# Tuning a minibinder against a Barstar family protein

The surface this binder covers on its target, a Barstar family protein from Victivallis lenta, consists of largely hydrophobic β-strands bordered by loops and a helix. Strands like these offer backbone hydrogen bonds along their edges and greasy side chains to pack against.

Target sequence: MERCGILMITTILLRNRRNSMSEIHFFENSLIVEEHMFLGFIQAGDMNKREYLETLKKAFNIPDYFSYNWDALDECLSDLDWDDMDKRRCCLVLYSLPAENKDCSILKEILESPEIKVEKVFIHSELKDRWMRI

Starting binder, 83 residues: EDISLELRFISKDSISVKVFDSDGKELKDNLKTKELSKNKYEVDISGSGFKLIIDLDKYTIEIISDKGLKVTLNLSAFFSLLQ

Folding the sequences together gives this model.
């Protein structure tokens, strides 16, 4: 990654408890995971649009037909039809947002859409102020 | 019965994983590792009812319980180079 390696510590708490929270969650040091979850982790770092989309492709194993644009991401997350992803409780864990605010706004609209099959988005608390403003 | 995993993202290409009990004690001596195949390991956490399946080709950690709980952590988005 272009700037530096960042040491991030996340404790995964394995619970058998149902969680009826909203689809957007903020976390600082720990994540509570539930059965059948598939969590794609988005690394920290200062990533431009293309780099961020490449990371999302890896986080959800999006196939090579992915076109690396926001519309393609929206469509992929609405389908989740590869590798039996639609049979899992797919979640994202964000340690970064795209570098440009215009890209953050688009990502936020996609992740908050009722059309996508991503069940929960966990956003690291250091990103909260920025997430809330966009 | 409850465990927690500490994931340390040390650099763009390495992650450290430690396992703790519900009291916060590291379970270093309670881990029994078995190689399932090249670059794939099963870690049995003694007395907990949990296993980890670590796949260094896919960069995934699966947490599996004897009661059917299964959680997948996909860490492939990091540029991890395995030694």
């Amino acid at each position: 990654m272009e700037r530096c390696g960042i040491l991030m510590i996340t404790t995964i708490l394995l619970r058998n408890r149902r969680n009826s929270m909203s689809e957007i969650h903020f976390f600082e040091n720990s994540l509570i995971v539930e059965e059948h979850m598939f969590l794609g982790f988005i690394q920290a770092g200062d990533m431009n649009k293309r780099e961020y989309l490449e990371t999302l492709k890896k986080a959800f194993n999006i196939p090579d037909y992915f076109s690396y644009n926001w519309d393609a991401l929206d469509e992929c997350l609405s389908d989740l039809d590869w590798d039996d992803m639609d049979k899992r409780r797919c979640c994202l864990v964000l340690y970064s947002l795209p570098a440009e605010n215009k890209d953050c706004s688009i990502l936020k609209e996609i992740l908050e859409s009722p059309e996508i099959k991503v069940e929960k988005v966990f956003i690291h608390s250091e990103l909260k102020d920025r997430w809330m403003r966009i | 019965e409850d465990i927690s995993l500490e994931l340390r993202f040390i650099s763009k290409d390495s992650i450290s994983v430690k396992v703790f009990d519900s009291d916060g004690k590291e379970l270093k001596d309670n881990l029994k590792t078995k190689e399932l195949s090249k670059n794939k390991y099963e870690v049995d956490i003694s007395g907990s009812g949990f296993k980890l399946i670590i796949d260094l080709d896919k960069y995934t950690i699966e947490i599996i319980s004897d009661k059917g709980l299964k959680v997948t952590l996909n860490l492939s988005a990091f540029f991890s180079l395995l030694q």

Initially, binder strand 1 pairs with target M8, T10 and I12, strand 7 runs along target H36 to F41, and the binder's helix meets target Q43, T55 and A59. All structures and outcomes here are computed, with nothing measured in the lab. Each mutant is built from and compared with the best binder so far, called the reference.

## S4→L, L69→H and F78→V

Binder S4 grazes target T11 to L13, L69 rests on target E35, and F78 on target F41 and Q43. What does changing all three do?

Result: The mutations are predicted to be neutral, and the reference stays. In a shifted pose, H69 hydrogen-bonds to target E35 and V78 keeps the old partners, but strand 1 loses contacts, perhaps cancelling any gain.

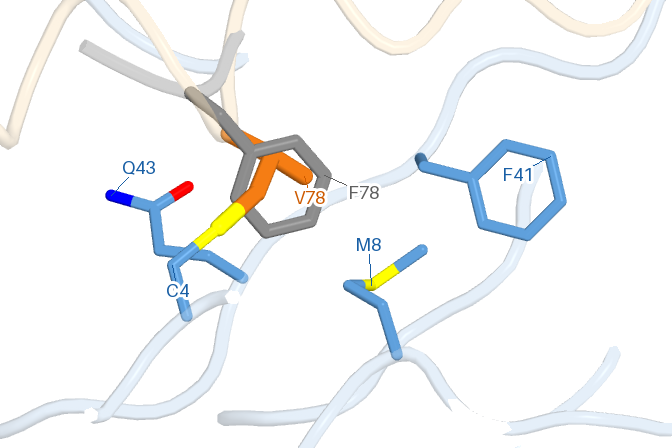
F78→V near target F41 and Q43, with the old side chain gray, the new one orange and target residues blue. Dashes in these pictures mark polar contacts in a single prediction; the text follows the consensus of the predictions, so the two can differ.

## D2→M and L7→S

Binder D2 brushes target L14 and R15, while L7 pairs with target T10 and packs against I12. How do methionine and serine fare?

Result: Predicted affinity falls. Neither new residue holds a contact, the pose moves, and binder L5 unpairs from target I12. Small, polar serine probably anchors the strand less well.

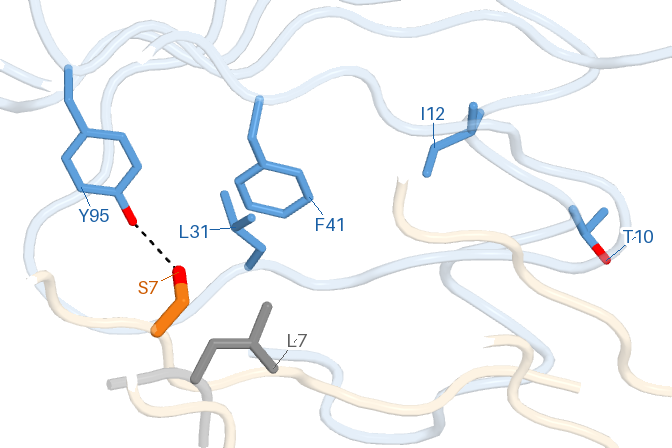
L7→S near target T10, I12 and F41.

## A77→G and F78→L

In the binder's helix, A77 lies against target T55 and A59, and F78 against F41 and Q43. What if both shrink?

Result: The pair is predicted to be advantageous and enters the reference. G77 forms a backbone hydrogen bond with target Q43, L78 adds target L7 and Y95, and binder S80 and L81 join the interface. Less bulk may let the helix settle closer.

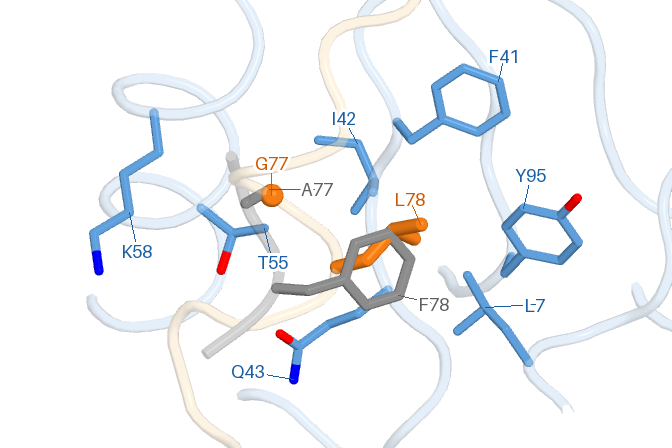
A77→G and F78→L near target F41, Q43 and Y95.

## I10→V, L78→I and L81→T

Binder I10 skims target R3 and C4, L78 touches target L7, F41, Q43 and Y95, and L81 meets target Q43, M47 and E51. Do β-branched replacements suit them?

Result: The mutant scores below the reference. I78 loses target L7 and Y95, T81 retains only M47, and binder S80 loses hydrogen bonds. Branching next to the backbone may fit this helix poorly.

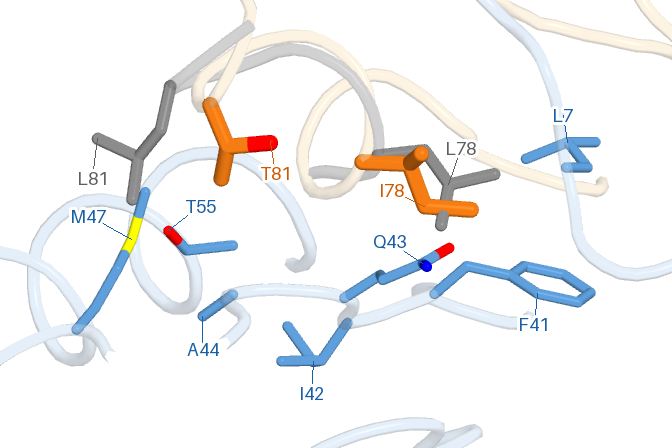
L78→I and L81→T near target F41, Q43 and M47.

## E6→Q, E62→D and L69→N

Binder E6 leans on target I9 and L69 on target E35, while E62 has no lasting contact. What comes of these polar replacements?

Result: Predicted affinity rises, and all three are kept. N69 hydrogen-bonds to target E35 and touches H36, Q6 only grazes I9, and D62 stays unengaged. An amide plausibly suits the acidic neighbor, though its contribution isn't isolated.

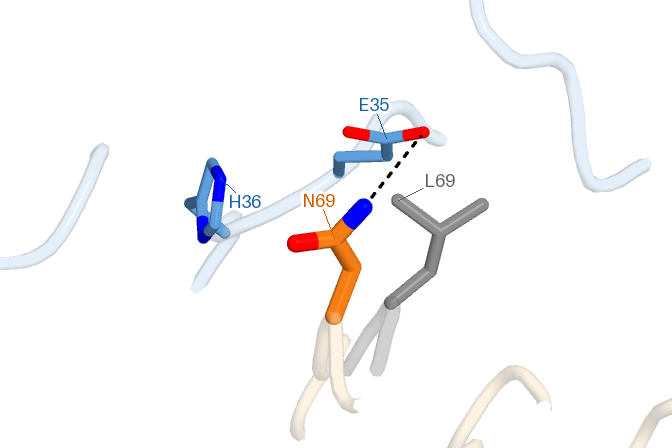
L69→N beside target E35 and H36.

## I3→T, L7→R and L82→I

Binder I3, L7 and L82 now make only glancing contacts, with target I12, M8 and I9, and R3 respectively. How much does replacing them matter?

Result: The set is predicted to be severely damaging. The pose shifts, and none of the new residues engages the target. Added polarity and charge may unsettle strand 1.

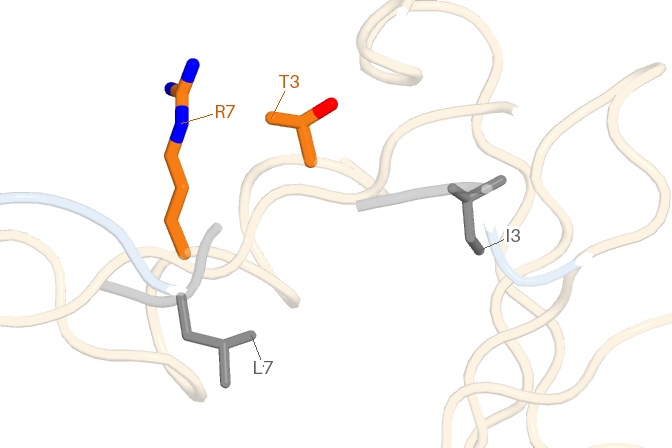
L7→R and I3→T, with the old binder laid onto the new pose.

## I3→Q, S4→L and Q83→W

Binder I3 and S4 lightly touch target I12 and T11, and the terminal Q83 hydrogen-bonds to target K58. What happens when both ends change?

Result: The mutations are predicted to diminish binding. Q3 and W83 find no steady partner, and L4 merely skims target I9 and T10. Losing the K58 bond may contribute.

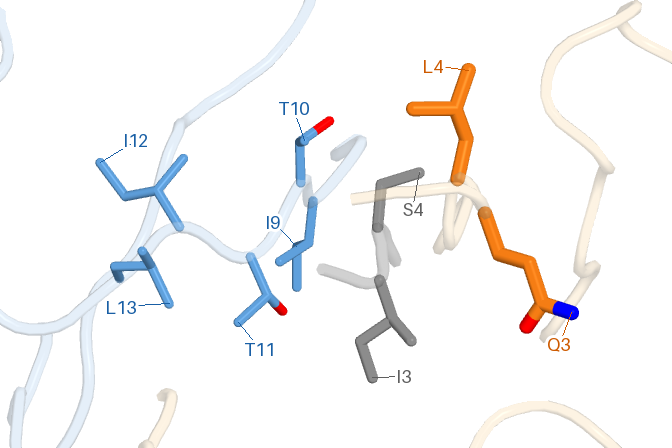
S4→L and I3→Q along target I9 to L13.

## L5→I, S37→A, L75→Y and S80→A

Binder L5 brushes target T10, S37 has no stable contact, L75 rests on target F41, and S80 hydrogen-bonds to target Q43 and T55. How does this combination do?

Result: It scores above the reference and replaces it. I5 pairs with the backbone of target I9, while A37 remains unengaged and Y75 only grazes F41. A80 gives up the hydroxyl's bonds but keeps a backbone bond to target Q43. Isoleucine's preference for strands is one possible explanation.

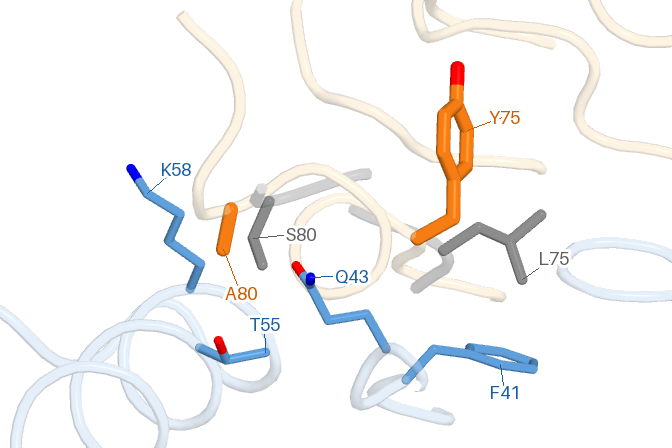
S80→A and L75→Y near target F41, Q43, T55 and K58.

## I3→L and D44→L

Binder I3 now pairs with the backbone of target T11, and D44 in strand 4 has no regular partner. What do two leucines bring?

Result: Predicted affinity is about level, so neither is kept. L3 trades the pairing for a faint touch on target I12, suggesting that bond is dispensable, and L44 gains no contact.

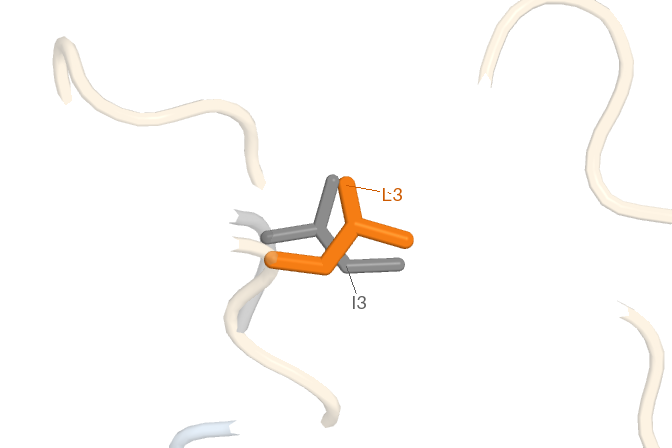
I3→L, with the old binder laid onto the new pose.

## I3→L and R8→F

Binder I3 pairs with target T11, and R8 lies against target I6. Does a greasier strand 1 make a difference?

Result: The change is predicted to be tolerated, leaving the reference in place. L3 skims target I12 and L14, and F8 skims M8, probably burying little surface.

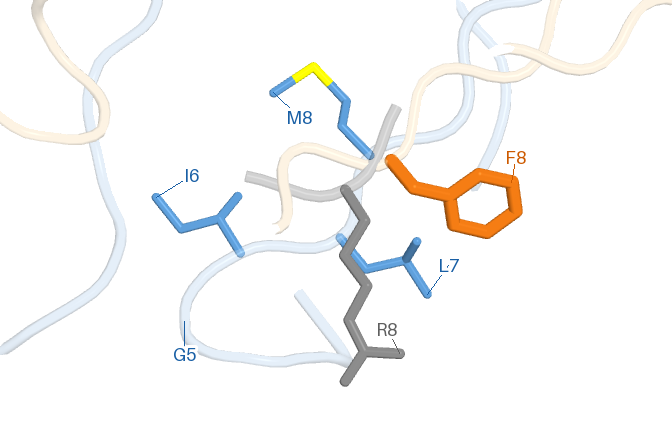
R8→F beside target G5 to M8.

## F20→H, L73→H, L78→M and A80→L

Binder F20 has no steady target contact. L73 nestles against target I9, L39 and F41, L78 against F41 and Q43, and A80 against T55 and K58. How does the interface respond?

Result: Predicted affinity falls sharply. The binder cannot be placed reliably, so its contacts are unknown. Polar histidine in a hydrophobic site, crowding at position 80 or a disturbed fold could each be responsible.

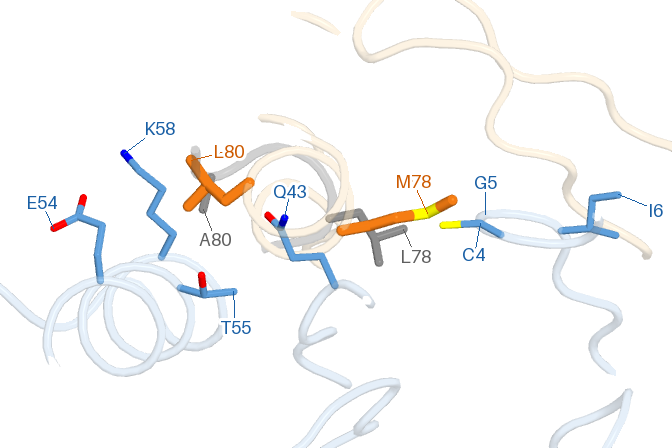
L78→M and A80→L laid onto the reference pose, near target Q43, T55 and K58.

## R8→K and S76→W

Binder R8 touches target I6, and S76 hydrogen-bonds to the backbone of target K58. What follows from lysine and a bulky tryptophan?

Result: The mutant scores alongside the reference and is set aside. K8 loses its contact, while W76 lies against target K58, where packing may compensate for the lost bond.

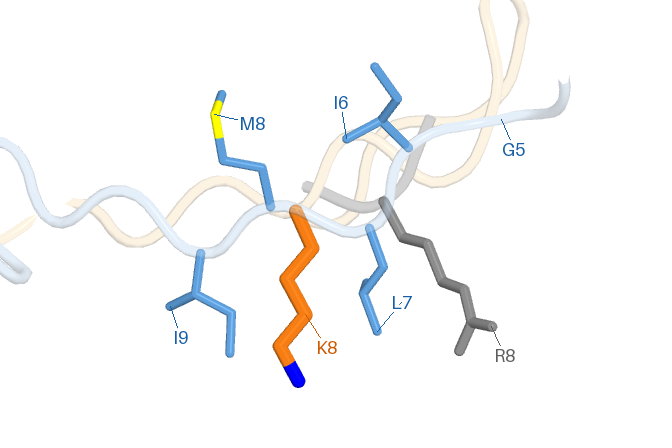
R8→K beside target G5 to I9.

## D2→I, N69→I, V71→K and L81→H

Binder D2 grazes target T11, N69 bonds to target E35, V71 touches target V33, and L81 meets target Q43, M47 and E51. What if polar and greasy characters are swapped?

Result: The swap is predicted to be neutral and isn't adopted. I2 brushes target L13, and I69 loses the E35 bond. K71 reaches target E34 and E35, and H81 bonds to Q43 and E51, possibly balancing that loss.

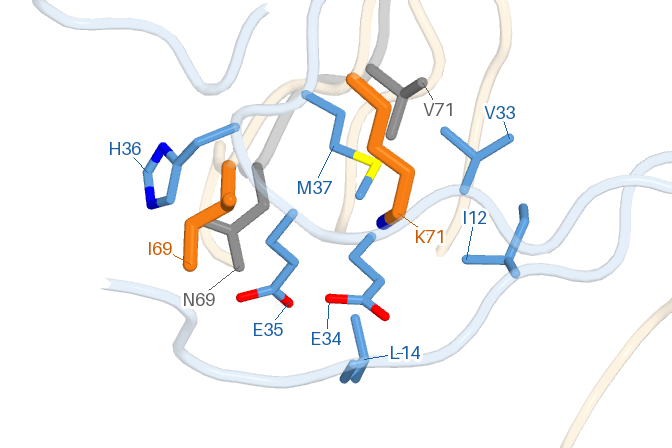
V71→K and N69→I near target V33 to M37.

## E1→A and F50→A

Binder E1 has no fixed partner, while F50 in strand 5 rests on target L13. What does trimming both do?

Result: Predicted affinity hardly moves, and the reference stands. Neither alanine holds a contact, so the ring seems nonessential.

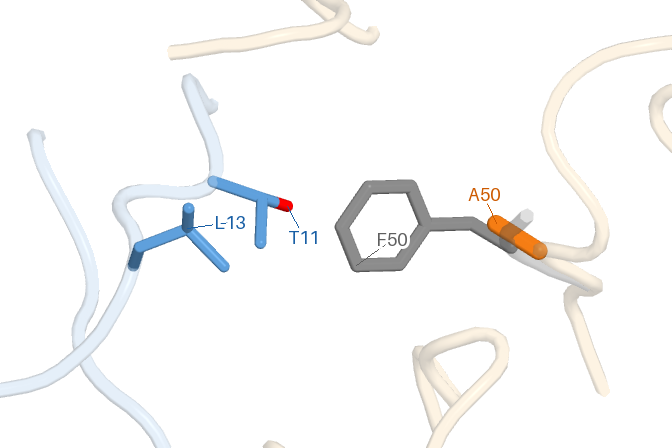
F50→A near target T11 and L13.

## I3→L, R8→F and F50→Y

Binder I3, R8 and F50 contact target T11, I6 and L13 respectively. How do these mutations behave together?

Result: They are predicted to be tolerated but aren't carried forward. L3 and Y50 meet target L14, F8 meets I9, and strand 1 pairs with target M8, T10 and I12. These added contacts don't explain the level outcome.

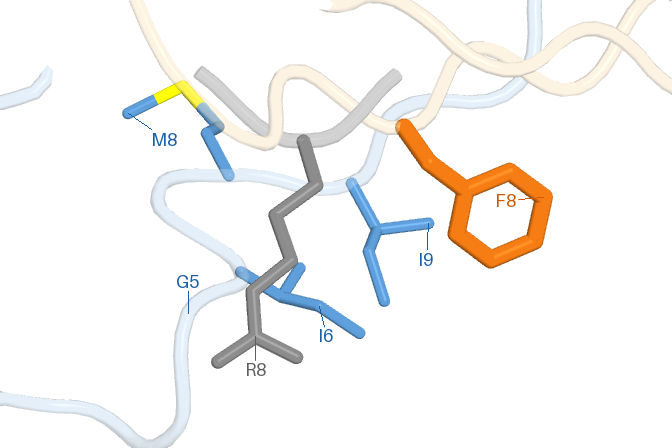
R8→F near target I6, M8 and I9.

## L7→F, V71→A, G77→D and L78→F

Binder L7 and G77 make backbone bonds to target L7 and Q43. V71 touches target V33, and L78 touches F41 and Q43. What does resizing them do?

Result: The set is predicted to be deleterious. F7 stays paired and F78 reaches target Y95, but A71 makes only faint contacts. D77 loses its backbone bond, and binder N74, S76 and A80 also lose hydrogen bonds, suggesting a less well seated helix.

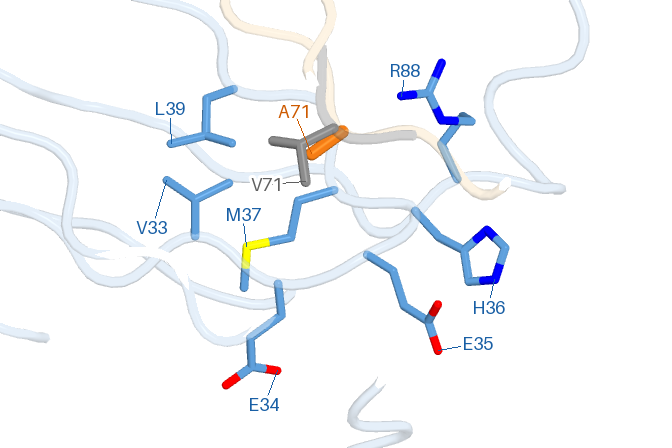
V71→A near target V33, M37 and R88.

## I3→L, F50→Y and L56→Y

Binder I3 pairs with target T11, F50 touches target L13, and loop residue L56 has no steady target contact. What do a leucine and two tyrosines do?

Result: They are predicted to boost binding and join the reference. L3 and Y50 pack against target L14, while Y56 stays unengaged. The first two were neutral alongside R8→F, so Y56 may help indirectly, or keeping binder R8 may matter.

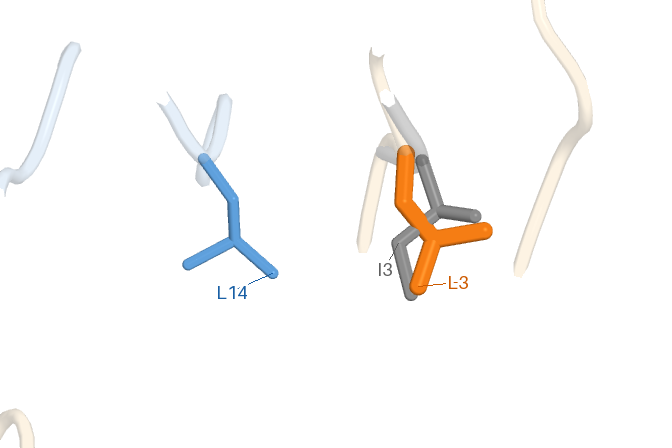
I3→L near target L14, with the old binder laid onto the new pose.

## What this target wants

That last mutant is the overall best, scoring far above the start with a confidently predicted interface.

Final binder: EDLSIQLRFISKDSISVKVFDSDGKELKDNLKTKELAKNKYEVDISGSGYKLIIDYDKYTIDIISDKGNKVTLNYSGLFALLQ

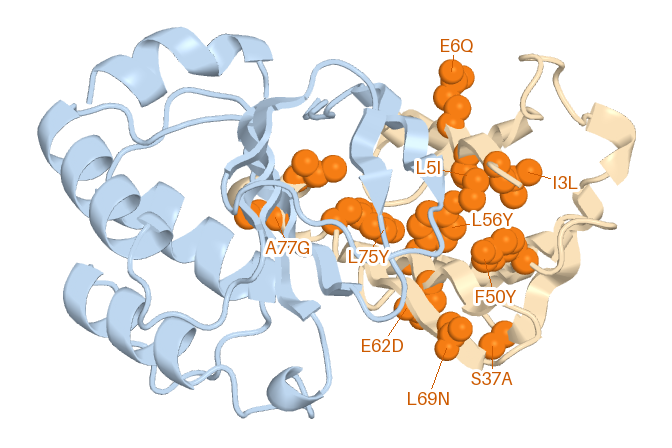
The final complex, with the target pale blue, the binder pale orange and side chains that differ from the start as orange spheres.

The predictions favor two backbone pairings: binder positions 5, 7 and 9 with target I12, T10 and M8, and positions 70, 72 and 74 with target H36 to F41. Nonpolar packing supports them, with binder L3 and Y50 on target L14 and L73 on target I12, L39 and F41. Binder N74 adds an amide that reaches target K58, A59 and N61.

In the binder's helix, the favored pattern is glycine at 77, a small residue at 80 and leucines at 78 and 81, gathered around target Q43. Binder positions 8, 50, 69 and 76 appear more forgiving. Judging from combined mutations, the predictions argue against polar residues at binder positions 3, 7 and 73, β-branching at both 78 and 81, and added bulk at 77 or 80.